Tuning a minibinder against a Burkholderia fimbrial adhesion domain

The target is a fimbrial-type adhesion domain-containing protein from Burkholderia, and the sequence shown may be just one domain of it. The site spans a strand near its N terminus, another near its C terminus, and neighbouring strands and loops.

Target sequence: MYRTSRPVTEIKGAAYIARDGRNGNCMVAKEPETSVPPLPIQIKVSAPDWNLGELPQGDATKTFTNSAEQLCFTYTGTAVGGKLFVINAGSANGVSGNRYRLKHVEDPTQTVPYKVTLDSGTAKLSLPNGSNTALALNSSGKTCFAPTFETSVGGRVKDGDYVDTLTFTVVTKT

Starting binder, 81 residues: EPERYRIRLRPFRLSNGILRIIMDVEIDVENALYDLDITILRGDRIYEFFFTGLGNRFRPVVEVPDTGDLWMFWRIVRILQ

In the starting model, binder strand 6 pairs with the target backbone from Thr9 to Ile17, and binder strand 4 pairs with the target from Phe168 to Thr172. All structures and binding effects are computed rather than measured, so they may be mistaken. Each variant is built on the best design so far and compared with it, and edits always refer to the binder.

Problem. What does E3T do in the binder's N-terminal loop?

Solution. Predicted binding is essentially unchanged. Binder Glu3 rests against target Thr9, whereas threonine finds no lasting partner. That contact appears dispensable, and the starting design stays in place.

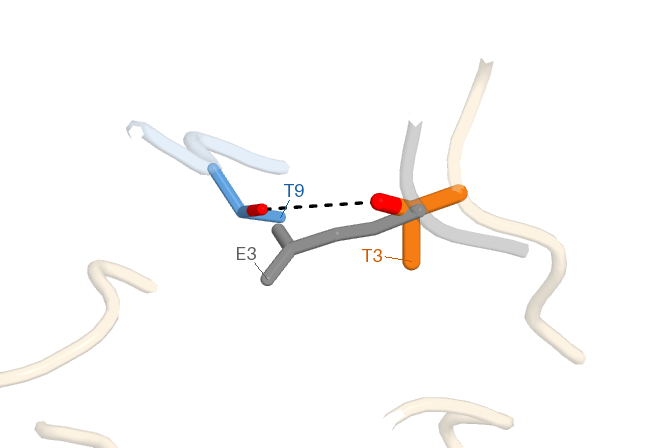
E3T is shown near target Thr9, with the old side chain gray, the new one orange and the target's residues blue. Each close-up shows one of several predicted models, with close polar atoms joined by dashes; a bond that most other predictions lack is treated as absent in the text.

Problem. How does Y47G, in binder strand 4, affect the complex?

Solution. It is predicted to destabilize the complex and is dropped. Binder Tyr47 lies against target Val171, but the glycine variant cannot be placed reliably, so its contacts are unknown. Glycine has no side chain to cover the valine and tends to loosen strands, either of which could explain the loss.

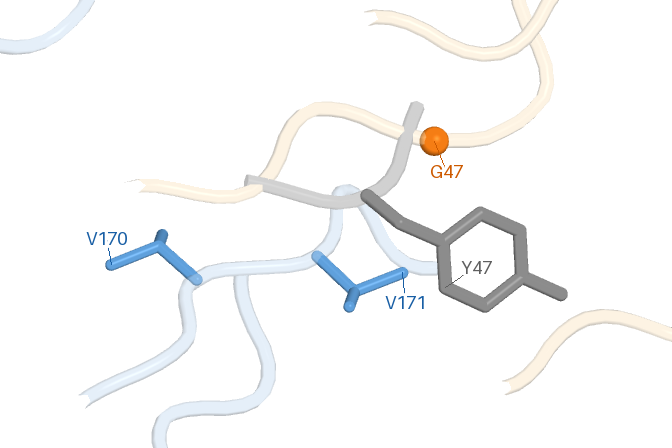
Y47G is shown with target Val170 and Val171.

Problem. What follows from D66P, in the loop before binder strand 6?

Solution. The variant comes out level in the prediction and is not kept. Binder Asp66 meets target Arg19 through packing, a salt bridge and a hydrogen bond from its backbone. Proline holds none of these, which suggests that this ion pair contributes little overall.

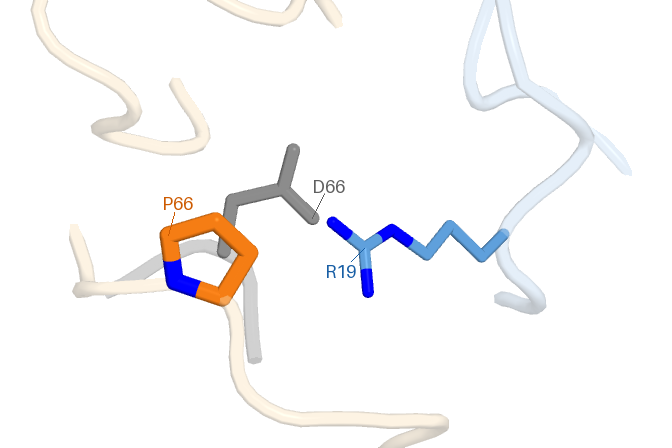
D66P is shown with target Arg19.

Problem. How do R8A in binder strand 1 and Y47H in strand 4 fare together?

Solution. They make no appreciable difference in silico, and neither is carried forward. Binder position 8 has no persistent target contact with either side chain, and His47 covers target Val171 as tyrosine does. Set beside the glycine result, this hints that a smaller ring suffices at position 47.

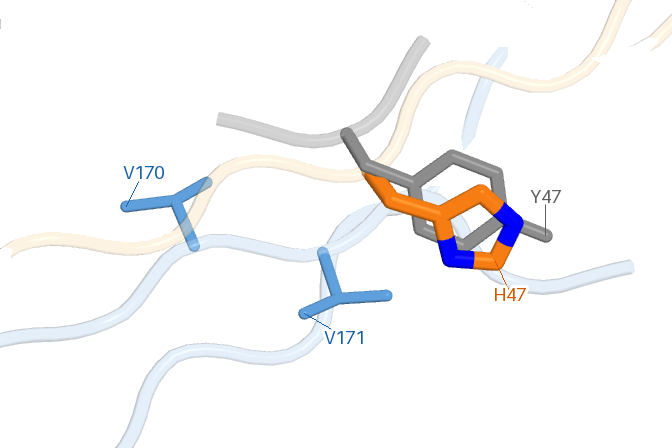
Y47H is shown with target Val170 and Val171.

Problem. F73Y adds a hydroxyl group in binder strand 6. What is its effect?

Solution. The edit is predicted to strengthen binding and is kept. Binder Phe73 sits among target Ala14, Val36, Pro37 and Leu39. Tyrosine preserves most of that packing, while its contact with Pro37 becomes a hydrogen bond to the target backbone. Satisfying a polar group beside a nonpolar patch plausibly outweighs the contacts that binder strand 1 loses with target Gly24 and Val28.

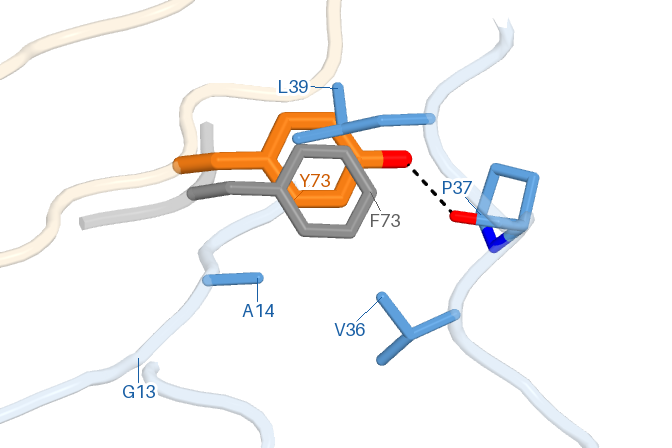
F73Y is shown among target Ala14, Val36, Pro37 and Leu39.

Problem. What happens when E48R reverses a charge in binder strand 4?

Solution. The modelled interface deteriorates, so Glu48 stays. Both residues touch target Ile43 and Val170 and pair with the Val170 backbone. Arginine also reaches target Gln42 and hydrogen-bonds to the Ile43 backbone, while binder Ile46 loses its packing against target Thr172. These contacts do not clearly explain the result, though a positive charge may be unwelcome near target Lys44.

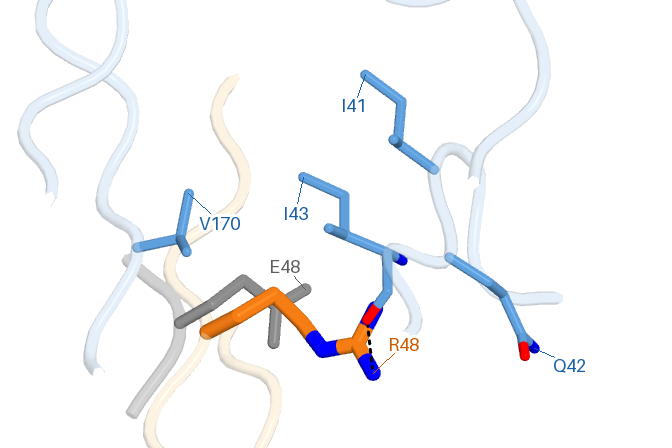
E48R is shown with target Ile41, Gln42, Ile43 and Val170.

Problem. What comes of combining D37Y in binder strand 3 with L70Y in strand 6?

Solution. The pair underperforms in silico and is set aside. Binder Asp37 only grazes target Ile43 and Lys44, whereas Tyr37 settles against target Val45. Binder Tyr70 retains the backbone bond to target Ile17 but loses leucine's packing there, and binder Ile46 loses its hydrogen bonding to target Thr172. Either loss could matter, and neither edit can be blamed alone.

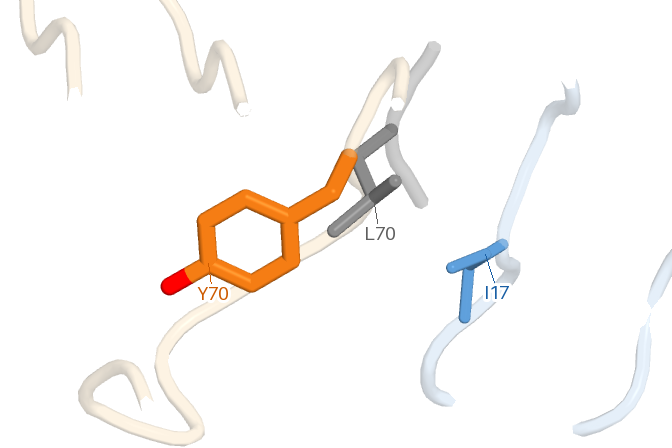
L70Y is shown with target Ile17.

Problem. How does the design respond to D69W, just before binder strand 6?

Solution. The edit is predicted to weaken binding sharply and is discarded. Binder Asp69 lies against target Tyr16 and Ala18 and hydrogen-bonds to Tyr16 and the Arg19 backbone. Tryptophan touches the same residues without those bonds. This spot probably needs a compact hydrogen-bond acceptor, a role that an indole cannot fill.

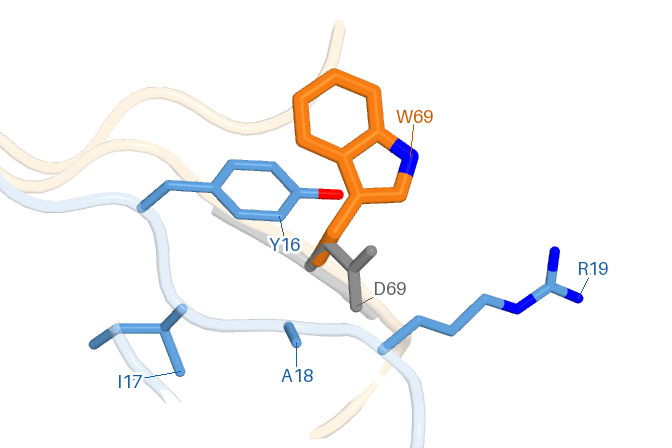
D69W is shown with target Tyr16, Ile17, Ala18 and Arg19.

Problem. D66Q puts a neutral amide in the same binder loop. What results?

Solution. The modelled interface is neither better nor worse, and Asp66 remains. Glutamine gives up the salt bridge and hydrogen bond to target Arg19 and merely brushes it. As with proline, the design seems able to spare these interactions.

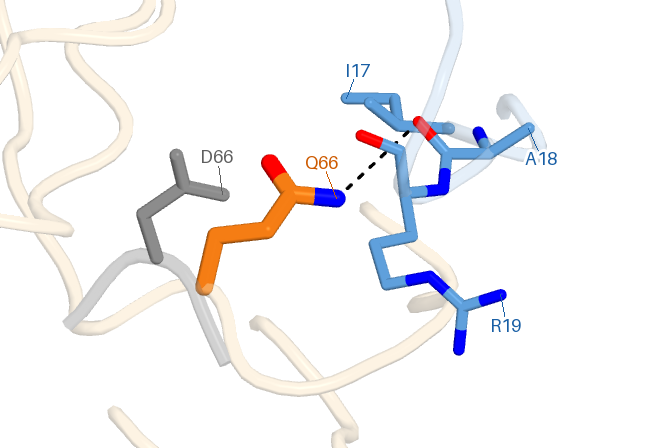
D66Q is shown with target Ile17, Ala18 and Arg19.

Problem. What does I46W do in binder strand 4?

Solution. It comes out behind in the prediction, so isoleucine is retained. Binder Ile46 fits against target Pro40, Ile41 and Thr172. Tryptophan keeps these contacts and the hydrogen bonds to Thr172, and extends to target Ile43 and Phe85, while binder Glu48 loses touch with Ile43. The larger ring may crowd its neighbour, showing that extra contacts need not mean a better fit.

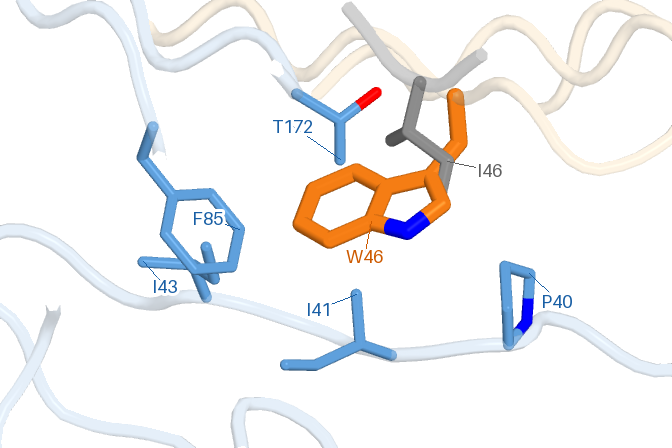
I46W is shown with target Pro40, Ile41, Ile43, Phe85 and Thr172.

Problem. Farther along binder strand 4, how does T52R fare?

Solution. It is predicted to stabilize the complex and joins F73Y in the best design so far. Binder Thr52 scarcely reaches target Val45, whereas arginine hydrogen-bonds to that residue's backbone. A long donor side chain seems to bridge the gap. Binder Glu48 also gains a bond to the target Ile43 backbone, and binder Arg45 now touches target Val171.

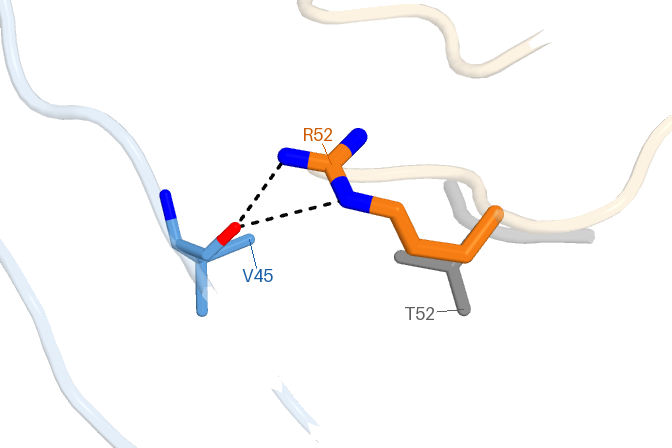
T52R is shown with target Val45.

Problem. What is the joint effect of R45E in binder strand 4 and R78Q in strand 6?

Solution. The modelled interface improves, and both edits are carried forward. Binder position 45 shifts from target Val171 to Lys173, where a negative charge should be more compatible, although no salt bridge appears. Binder Gln78 keeps arginine's backbone pairing with target Thr9 and adds contact with target Val8. Binder Asp44 gains backbone bonding to target Thr174, while some contacts lapse, including that of binder Leu41 with target Pro40. Longer strand pairing and less positive charge may both help, but the credit cannot be divided between the edits.

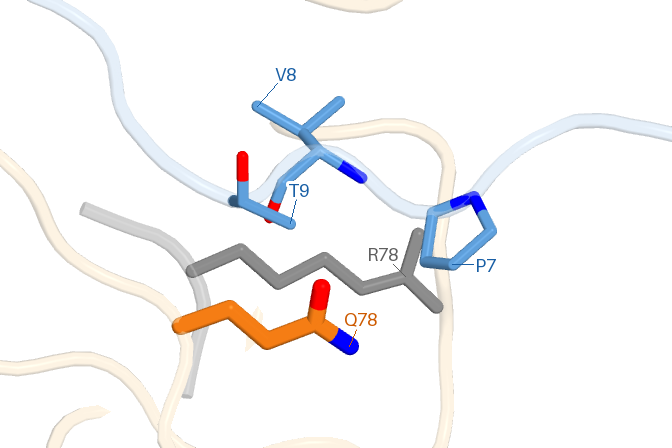
R78Q is shown with target Pro7, Val8 and Thr9.

Problem. R52Y places an aromatic ring in binder strand 4. How does it compare?

Solution. This variant falls far behind in the prediction, and Arg52 stays. The hydrogen bond to the target Val45 backbone disappears, and tyrosine makes only glancing contact with target Ala47. Like threonine, it apparently cannot present a donor where flexible arginine can, though that alone may not explain so large a drop.

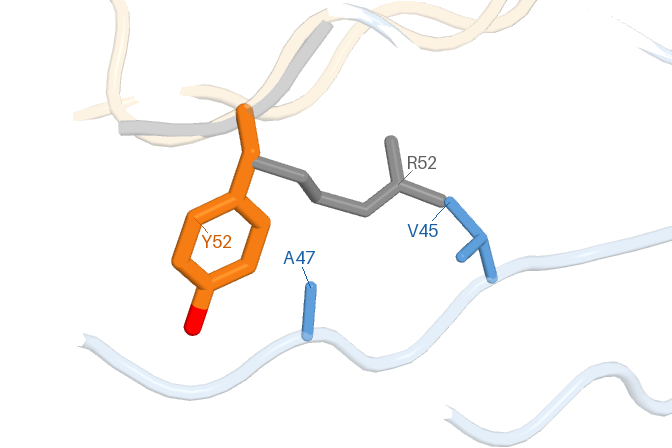
R52Y is shown with target Val45 and Ala47.

Problem. What happens with R13W, in binder strand 1?

Solution. Binding is predicted to weaken, and the edit is not adopted. Binder Arg13 lies along target Asn25 and Cys26, close to the like charge of target Arg19. Tryptophan removes that repulsion but moves onto target Ile17, Ala18 and Arg19. Binder Leu9 and Pro11 lose their contact with the target's Cys26 and Val28 patch, which may cost more than the charge relief returns.

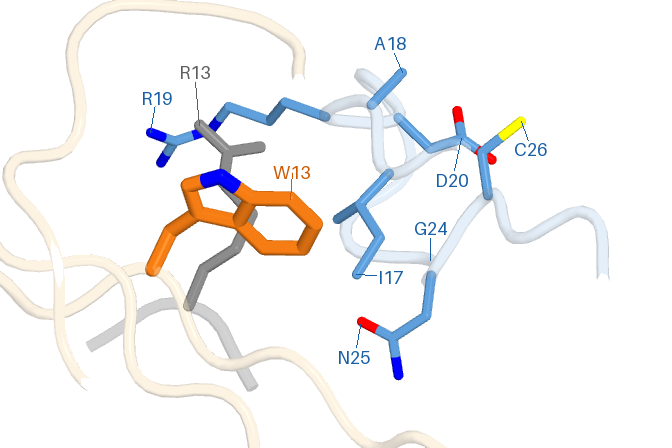
R13W is shown with target Ile17, Ala18, Arg19, Asn25 and Cys26.

Problem. How does E48F, in binder strand 4, change the prediction?

Solution. It outperforms the best design so far in silico and is kept. Binder Glu48 touches target Ile43 and hydrogen-bonds to its backbone. Phenylalanine gives up that bond but spreads across target Ile41, Gln42, Ile43 and Val170, with the strand pairing intact. This largely nonpolar patch seems to suit a ring better than either glutamate or arginine. Binder Arg52 loses its bond to target Val45, so that bond is apparently not essential.

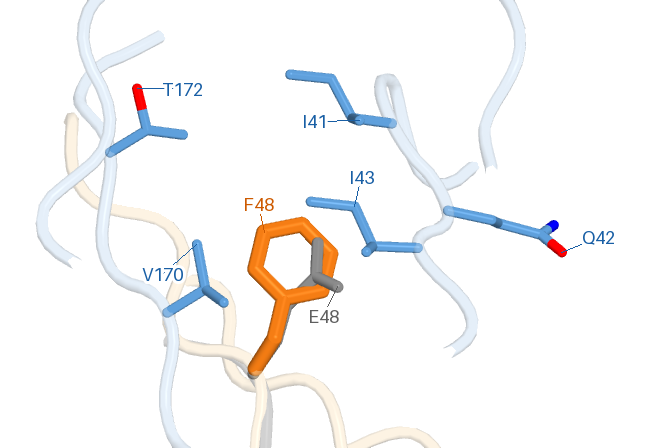
E48F is shown with target Ile41, Gln42, Ile43, Val170 and Thr172.

The best design overall carries R45E, E48F, T52R, F73Y and R78Q, and it comes out far ahead of the starting design in the prediction.

Final sequence: EPERYRIRLRPFRLSNGILRIIMDVEIDVENALYDLDITILRGDEIYFFFFRGLGNRFRPVVEVPDTGDLWMYWRIVQILQ

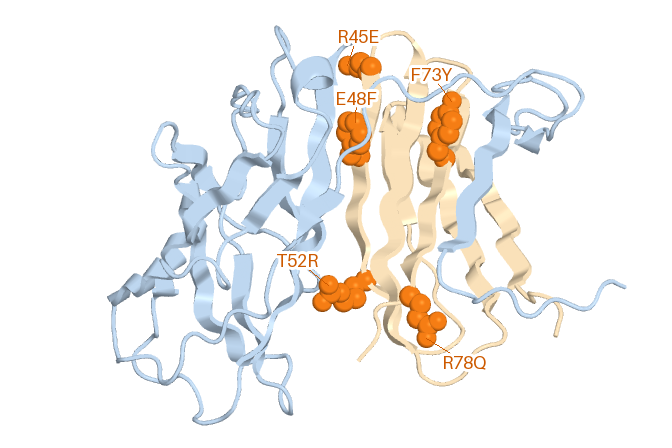
The final complex is shown with the target pale blue, the binder pale orange and the side chains that differ from the start as orange spheres.

Against this target, the predictions favor a binder that pairs backbone to backbone along both strand edges: binder positions 44 to 50 with target Phe168 to Thr174, and binder positions 70 to 78 with target Thr9 to Ile17. Binder Phe50, Trp71 and Trp74 supply broad aromatic packing in the models, though no variant tests them. On that frame, the predictions favor phenylalanine at binder position 48, tyrosine at 73, arginine at 52 and a hydrogen-bonding aspartate at 69, along with isoleucine at 46 and a side chain at 47 that covers target Val171. Binder Glu45 and Gln78 are favored as a pair, while positions 3 and 66 tolerate the replacements tried.

The predictions disfavor tryptophan at binder position 69 and tyrosine at 52 most strongly. They also argue against glycine at 47, arginine at 48, tryptophan at 13 or 46, and tyrosines at 37 and 70 together. Added bulk appears useful where it covers a nonpolar patch and leaves strand pairing intact, and costly where it displaces a neighbour's packing or a well-placed polar group.